Recognition of a Bacillales post-transcriptional regulator by a nanobody

The target was a post-transcriptional regulator from Bacillales, or possibly one domain of it, and the binder was a 113-residue nanobody.

Target sequence: MVTPEEQLEHYIISSKELLTIEDIKELEHFFNHREYEMAFEGLIIELTNIDKYPNNFSFSHWKSLGKHFKLDKETVFDEYIWEKFMKWGKSYL

Starting nanobody: DVQLVESGGGLVQPGGSLRLSCAASESTFSLYSYAWYRQGPGEQRELVAVISTRGKTYYADSVKGRFTISRDNAKNMVYLLMSNLRPEDTAVYYCNRPFRSPWGQGTQVTVSS

Predicted complex (target, then binder):
Amino acid sequence: MVTPEEQLEHYIISSKELLTIEDIKELEHFFNHREYEMAFEGLIIELTNIDKYPNNFSFSHWKSLGKHFKLDKETVFDEYIWEKFMKWGKSYL
Amino acid sequence: DVQLVESGGGLVQPGGSLRLSCAASESTFSLYSYAWYRQGPGEQRELVAVISTRGKTYYADSVKGRFTISRDNAKNMVYLLMSNLRPEDTAVYYCNRPFRSPWGQGTQVTVSS
Repeated sequence: MVTPEEQLEHYIISSKELLTIEDIKELEHFFNHREYEMAFEGLIIELTNIDKYPNNFSFSHWKSLGKHFKLDKETVFDEYIWEKFMKWGKSYL
Repeated sequence: DVQLVESGGGLVQPGGSLRLSCAASESTFSLYSYAWYRQGPGEQRELVAVISTRGKTYYADSVKGRFTISRDNAKNMVYLLMSNLRPEDTAVYYCNRPFRSPWGQGTQVTVSS
């Protein structure tokens, strides 16, 4: 079965067409150094800033992964990111 | 637009200390997290430290216990106090909001034996 880390990798890949090369490189840096919580938080910051959704976006699956990586707990980059994520994800449909 | 100006770099001996400063021009400074990054010769830019809007901090393992990030919301300033400096800390240091571009010119820190 797909691990949470593999799911995160797939989400970063599916977001490549929406984000700049520099944005993706920073996410991959955190991912490759096993900073998975920081990588997921960064991905959500970037996607919510541009207010776009990767192809085949599933809010329920992304939300479950966000809880796994503690996006709803104390985070590093944006203390308010869970609220932003929830608003952004709910707007999808 | 945010303008971020780094200063305070210089030449220092191993074991020395420096305090870097980052001046932000935006009126909404208190609403954002800020980070210090560095880029050594021939290396990729790496995250050094983050300070959140509420003062929570994060440090890269390579600097934990030696560097302290702080902020002054009244002055729109972010600081990096670097202690017990080592030659491998030699880099251009940049201040930015996490996951933002463009980058400023940075401030050079050189630790030379």

The site joined a helical surface, including target Glu26, His29, Phe30, His33 and Met38, to an acidic loop running from Lys73 to Tyr80, with Val76 and Phe77 at its center. Numbering is sequential along each chain and follows no antibody scheme. All structures and binding effects here were predicted; none was measured. Each candidate was made from, and compared with, the best design so far, called the template.

1. The predicted outcome of S33A in CDR1 was improved engagement of the target. Serine had hydrogen-bonded to the backbone of target Phe77; alanine packed against that residue and bonded to it backbone to backbone. The pose shifted, adding a main-chain bond between binder Leu31 and target Glu79. A small nonpolar side chain probably let the backbones pair. This candidate became the template.

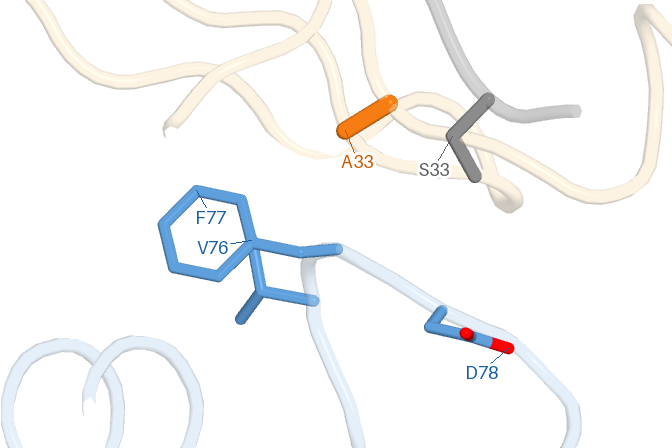
S33A beside target Val76, Phe77 and Asp78, with the old side chain gray, the new one orange and target residues blue, as in all close-ups. Each close-up shows one of several predicted models, with close polar atoms joined by dashes; the description keeps to bonds found in a majority of the models.

2. Judged against the template, the F99L candidate's modelled hold was far looser. This CDR3 phenylalanine had lain among target Glu26, Leu27, Phe30, Gly42, Glu46 and Phe77. With leucine, no reliable pose emerged, suggesting that the pocket needed a broad ring as well as hydrophobicity.

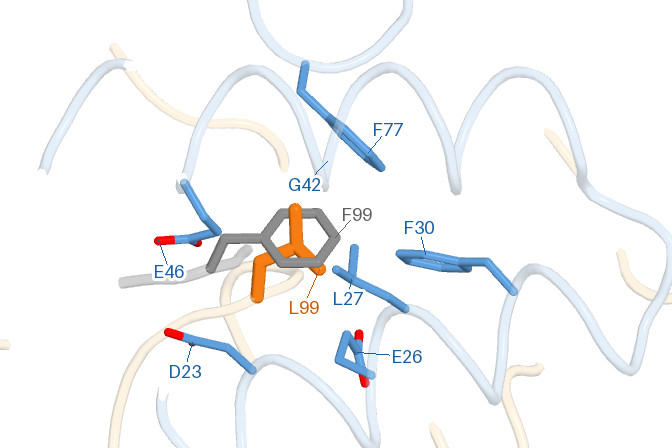
F99L amid target Glu26, Leu27, Phe30, Gly42, Glu46 and Phe77.

3. Together, Y58T and P98Q seemed in the prediction to strongly disfavor complex formation. The CDR2 tyrosine had bonded to target His29 and covered Phe30, Glu35 and Met38, while the CDR3 proline had rested on Phe77. The candidate could not be placed with confidence, and either replacement might have been responsible.

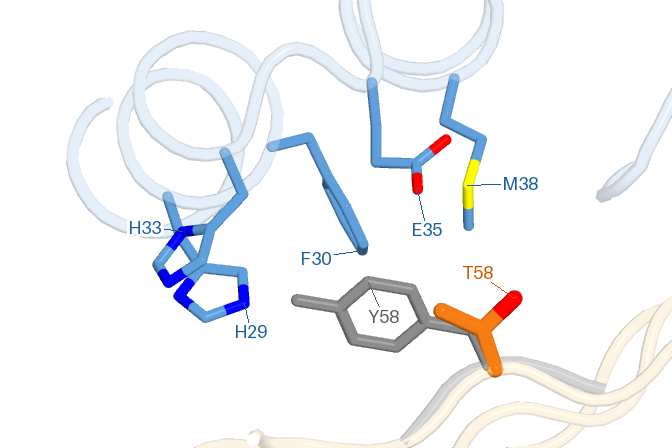
Y58T, overlaid on the earlier pose, near target His29, Phe30, Glu35 and Met38.

4. What T53L did was boost predicted binding. This CDR2 position gave up a hydrogen bond to target Glu79 but kept its main-chain bond to Val76, and leucine packed against Val76, Phe77 and Glu79. Covering the loop's nonpolar surface was apparently worth more than the polar contact. The replacement was carried forward.

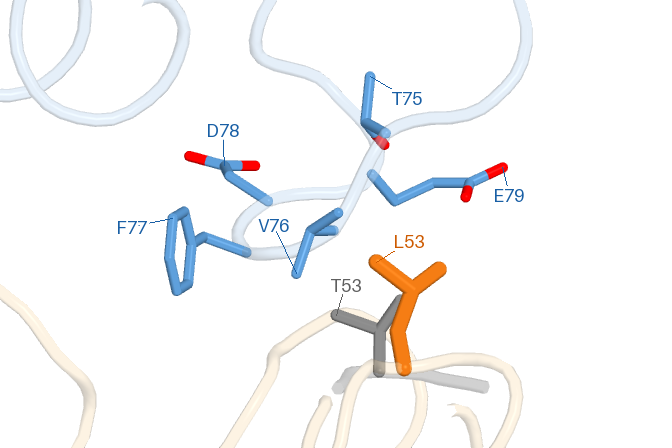
T53L against target Val76, Phe77 and Glu79.

5. The computed outcome of L31R with A33M was a large loss of engagement. Both CDR1 positions had paired with the target backbone, at Glu79 and Phe77 respectively, and no dependable pose remained. Longer side chains may have obstructed that pairing, although their effects were not separated.

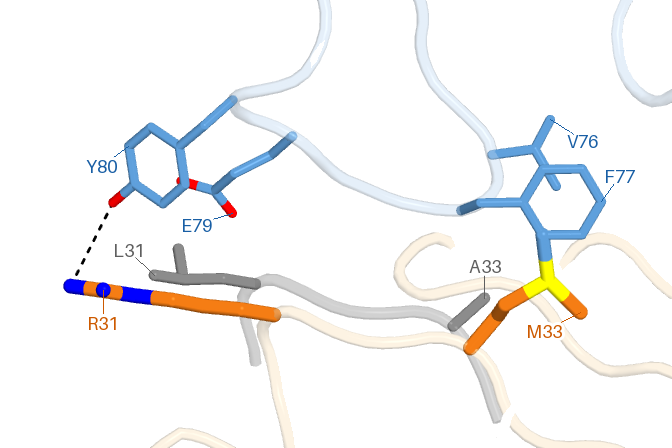
L31R and A33M near target Phe77, Glu79 and Tyr80.

6. The S52D candidate's predicted hold was neither firmer nor looser than the template's. Aspartate lay against target Val76 as this CDR2 serine had. Neighboring binder Leu53 lost its bond to Val76 and its contact with Phe77, at no evident cost. The template was kept.

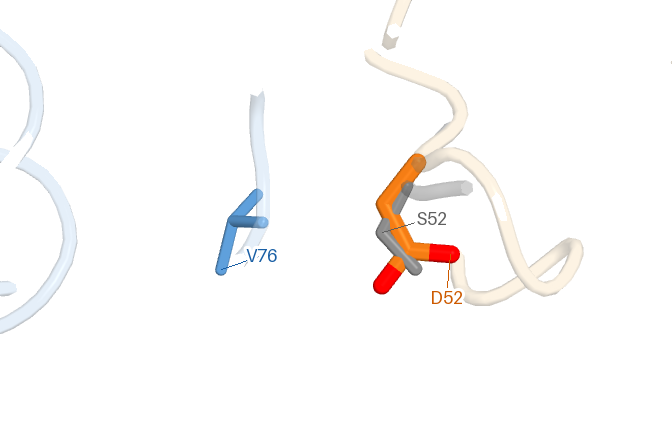
S52D beside target Val76.

7. Relative to the template, Y32L appeared to strongly disfavor the modelled complex. The CDR1 tyrosine had packed against target Asp78, whereas leucine found no lasting partner. Binder Leu31 also lost its hold on target Glu79 and Tyr80, so position 32 probably helped to seat the surrounding loop.

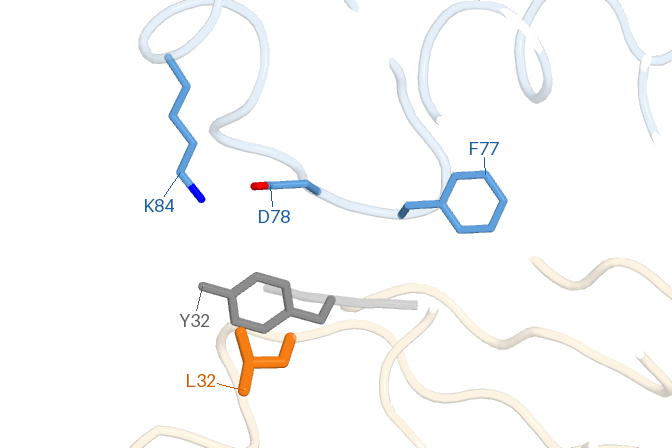
Y32L near target Phe77, Asp78 and Lys84.

8. Combining Y32L with P98I sharply reduced predicted binding. Isoleucine still touched target Phe77, but Leu32 was again disengaged, and binder positions 31 and 33 lost their main-chain bonds to the target. Since Y32L alone had been very damaging, little could be concluded about isoleucine.

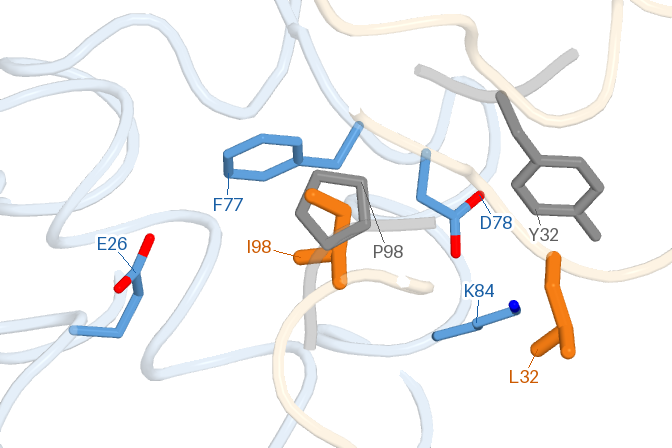
P98I and Y32L with target Glu26, Phe77, Asp78 and Lys84.

9. For L31G, the computed outcome was an improvement. Glycine gave up leucine's packing on target Glu79 and Tyr80 but preserved the main-chain bond to Glu79, and binder Tyr32 now reached Tyr80. Elsewhere, binder Arg54 lost its salt bridge to Glu79, and binder Tyr58 its contacts with target His29 and Phe30. The contacts did not readily explain the gain, though glycine may have eased the backbone pairing. This became the template.

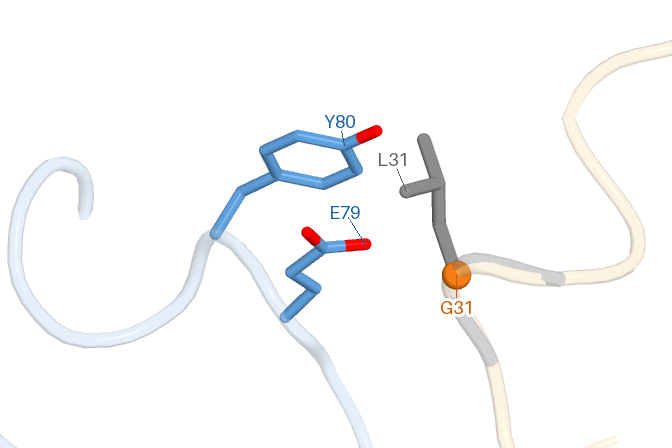
L31G beside target Glu79 and Tyr80.

10. Judged against the template, the S52T candidate was predicted to hold about equally well. Threonine met target Val76 just as serine had, its extra methyl group finding no new partner. It was not adopted.

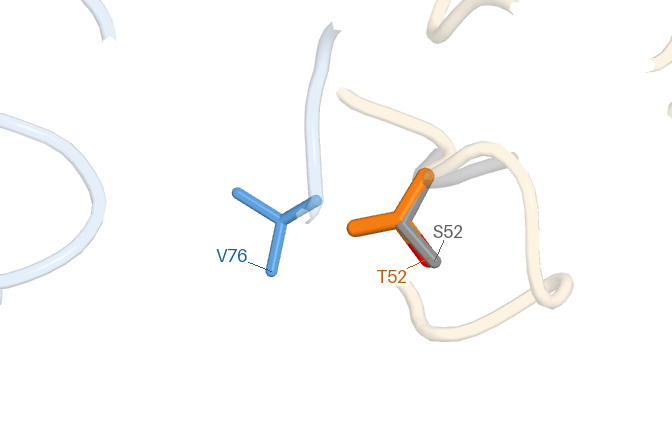
S52T beside target Val76.

11. L53I with R54M seemed to leave predicted complex formation unaffected. Isoleucine reproduced leucine's contacts along target Val76 to Glu79. Methionine lost arginine's hydrogen bond to the backbone of target Thr75, which suggested that this bond was dispensable. The template stood.

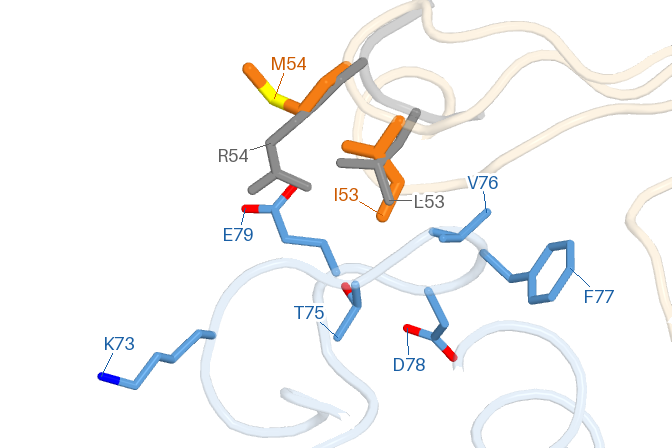
L53I and R54M along the target loop, including Thr75, Val76, Phe77 and Glu79.

12. What Y58H did was reduce predicted binding. Histidine formed a hydrogen bond to target His29 but lacked tyrosine's packing against Glu35 and Met38. In this setting, the bond apparently did not repay the lost surface.

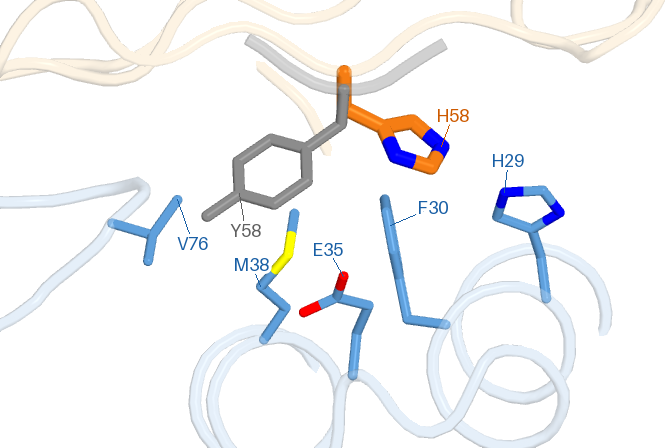
Y58H near target His29, Glu35 and Met38.

13. The modelled outcome of R100F was essentially no change. Neither side chain at this CDR3 position stayed in contact with the target, so the new ring had nothing to cover. The template was retained.

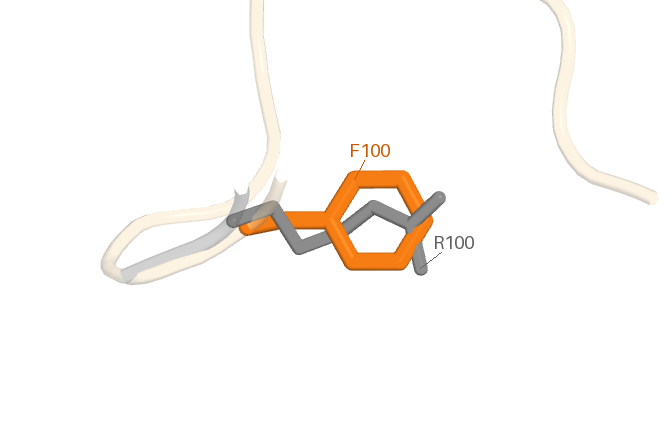
R100F, with no target residue near enough to be drawn.

14. With S52T and Y58H together, the predicted hold was firmer than the template's. Thr52 stayed on target Val76, while His58 both bonded to target His29 and packed against His29, Phe30, His33, Glu35 and Met38. Binder Lys56 gained a salt bridge to target Glu35, and binder Asp61 a hydrogen bond to target His33. Separately, these replacements had been neutral and harmful respectively, so the gain belonged to the pair; threonine perhaps adjusted how CDR2 presented the histidine. Both entered the template.

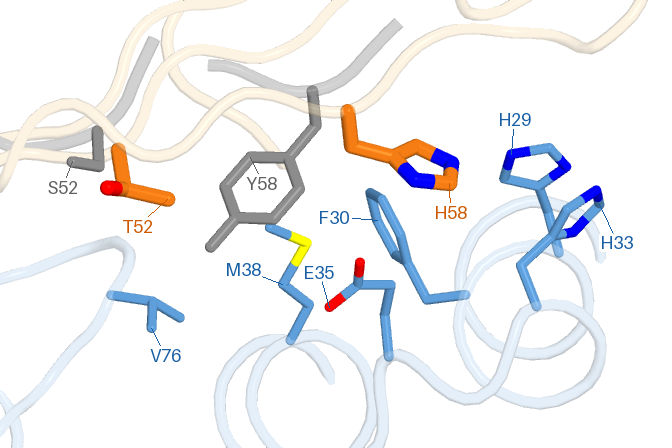
Y58H and S52T with target His29, Phe30, His33, Glu35, Met38 and Val76.

15. Y32K with A33L appeared to strongly disfavor the computed complex. Lysine left target Asp78 and Tyr80 and only grazed Val76. Leucine reached target Phe30, Met38, Val76 and Phe77, but the pose moved, and binder positions 31, 33 and 53 lost their main-chain bonds to the target loop. Crowding at position 33 was a plausible cause, though it was not isolated.

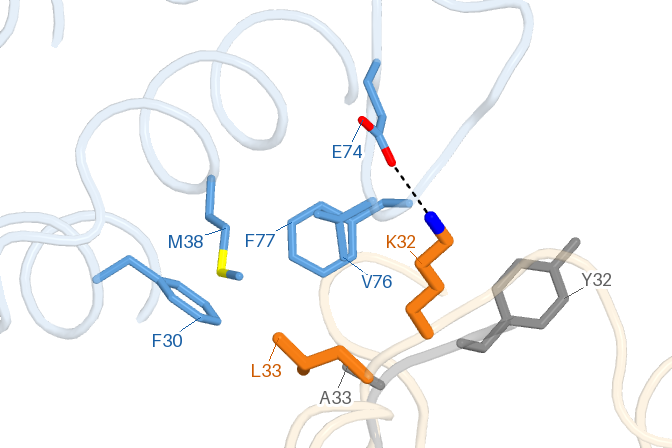
A33L and Y32K near target Phe30, Met38, Val76 and Phe77, with the old binder overlaid on the new pose.

16. Y32M left predicted binding much as it was. Methionine packed against target Asp78 and Tyr80 as tyrosine had, so a ring was not essential. Its unbranched chain may have reached where leucine, in an earlier template, could not. Tyrosine was kept.

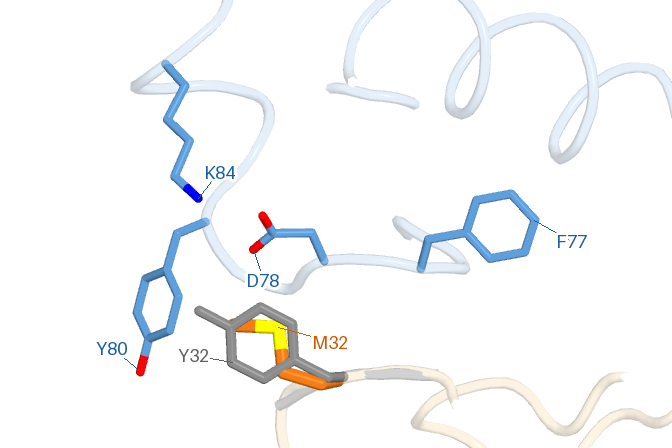
Y32M against target Asp78 and Tyr80.

17. The predicted outcome of L53I with P98T was a loss. Isoleucine kept leucine's contacts and added target Asp78, and threonine still touched Phe77, so the contacts offered no explanation. The earlier tolerance of isoleucine cast suspicion on the removal of proline, which may have braced CDR3, without proving it.

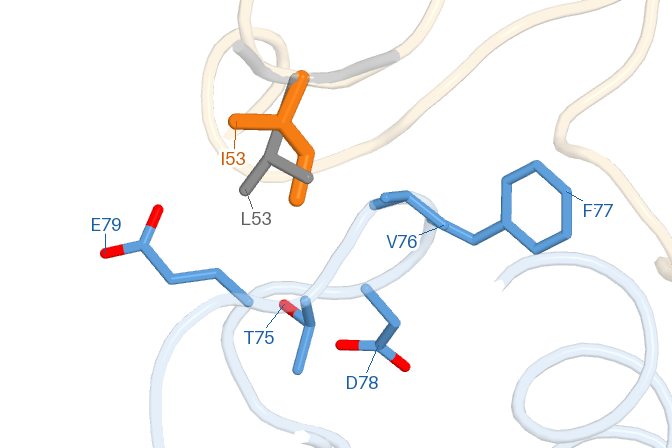
L53I along target Val76, Phe77, Asp78 and Glu79.

18. Against the template, the candidate bearing H58S and F99H had a looser modelled hold. Ser58 kept the bond to target His29 but packed only on Met38. His99 gained hydrogen bonds to target Glu46 and Asn49 while losing Asp23, Leu27 and Phe30. Both positions thus let go of Phe30, and the polar contacts apparently did not compensate.

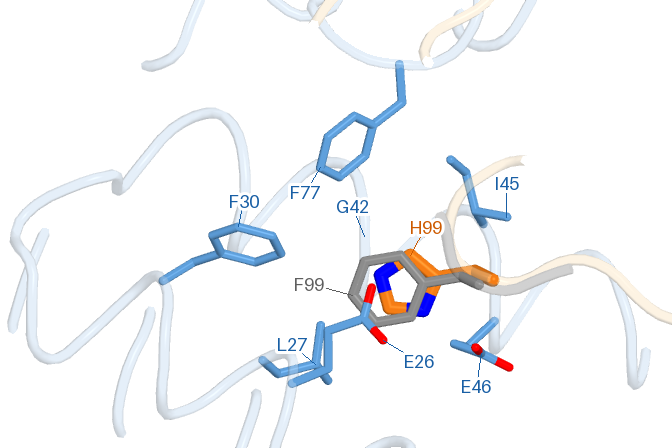
F99H amid target Leu27, Phe30, Ile45, Glu46 and Phe77.

19. Y32K with L53Y seemed to disfavor predicted complex formation. Lysine formed a salt bridge with target Asp78, but lost Tyr80 and lay near the like charge of Lys84. Tyrosine bonded to target Thr75 and spread along the loop, yet lacked the main-chain bond to Val76. Either change could have accounted for the decline.

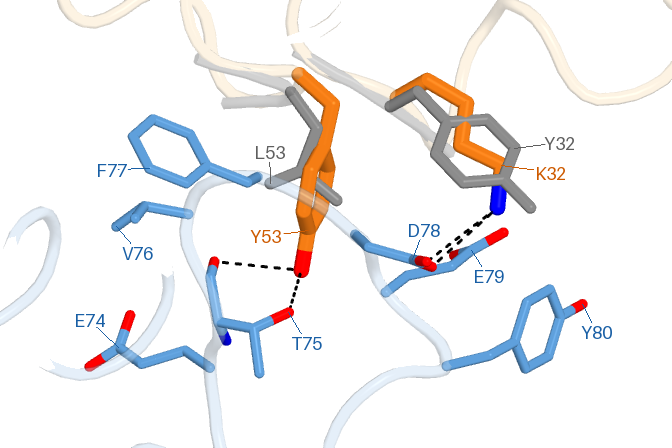
L53Y and Y32K along the target loop from Glu74 to Tyr80.

The best design was candidate 14, carrying L31G, S33A, S52T, T53L and Y58H. Its interface was modelled with confidence, and it was predicted to bind far better than the starting nanobody.

Final sequence: DVQLVESGGGLVQPGGSLRLSCAASESTFSGYAYAWYRQGPGEQRELVAVITLRGKTHYADSVKGRFTISRDNAKNMVYLLMSNLRPEDTAVYYCNRPFRSPWGQGTQVTVSS

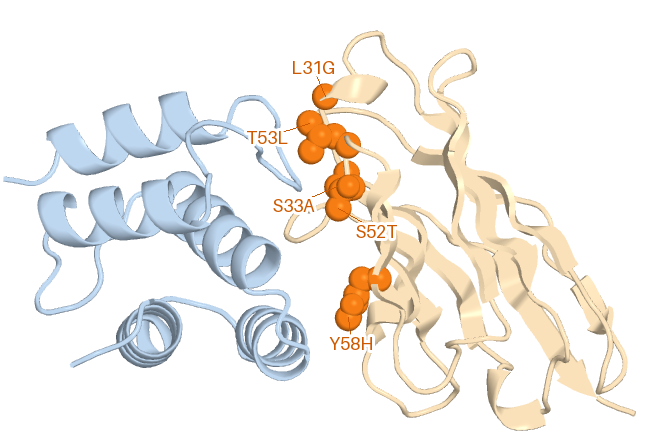
The final complex, with the target pale blue, the binder pale orange and side chains that differ from the start as orange spheres.

The predictions favored a binder that paired backbone to backbone with the target loop, through Gly31 to Glu79, Ala33 to Phe77 and Leu53 to Val76. This went with small residues at binder positions 31 and 33, tyrosine or methionine at 32, and a branched aliphatic side chain at 53. On the helical surface, they favored binder Phe99 in the pocket around target Leu27, Phe30 and Phe77, with Pro98 beside it, and His58 on target His29 and Met38, provided Thr52 accompanied it. Binder Lys56 and Asp61 supplied peripheral polar contacts, while position 100 mattered little.

The predictions argued against leucine at 32 or 99 and, less directly, against bulk at 31 or 33, lysine at 32 and the loss of Pro98. Although the site was acidic, new hydrogen bonds or salt bridges did not rescue candidates that gave up close packing or backbone pairing.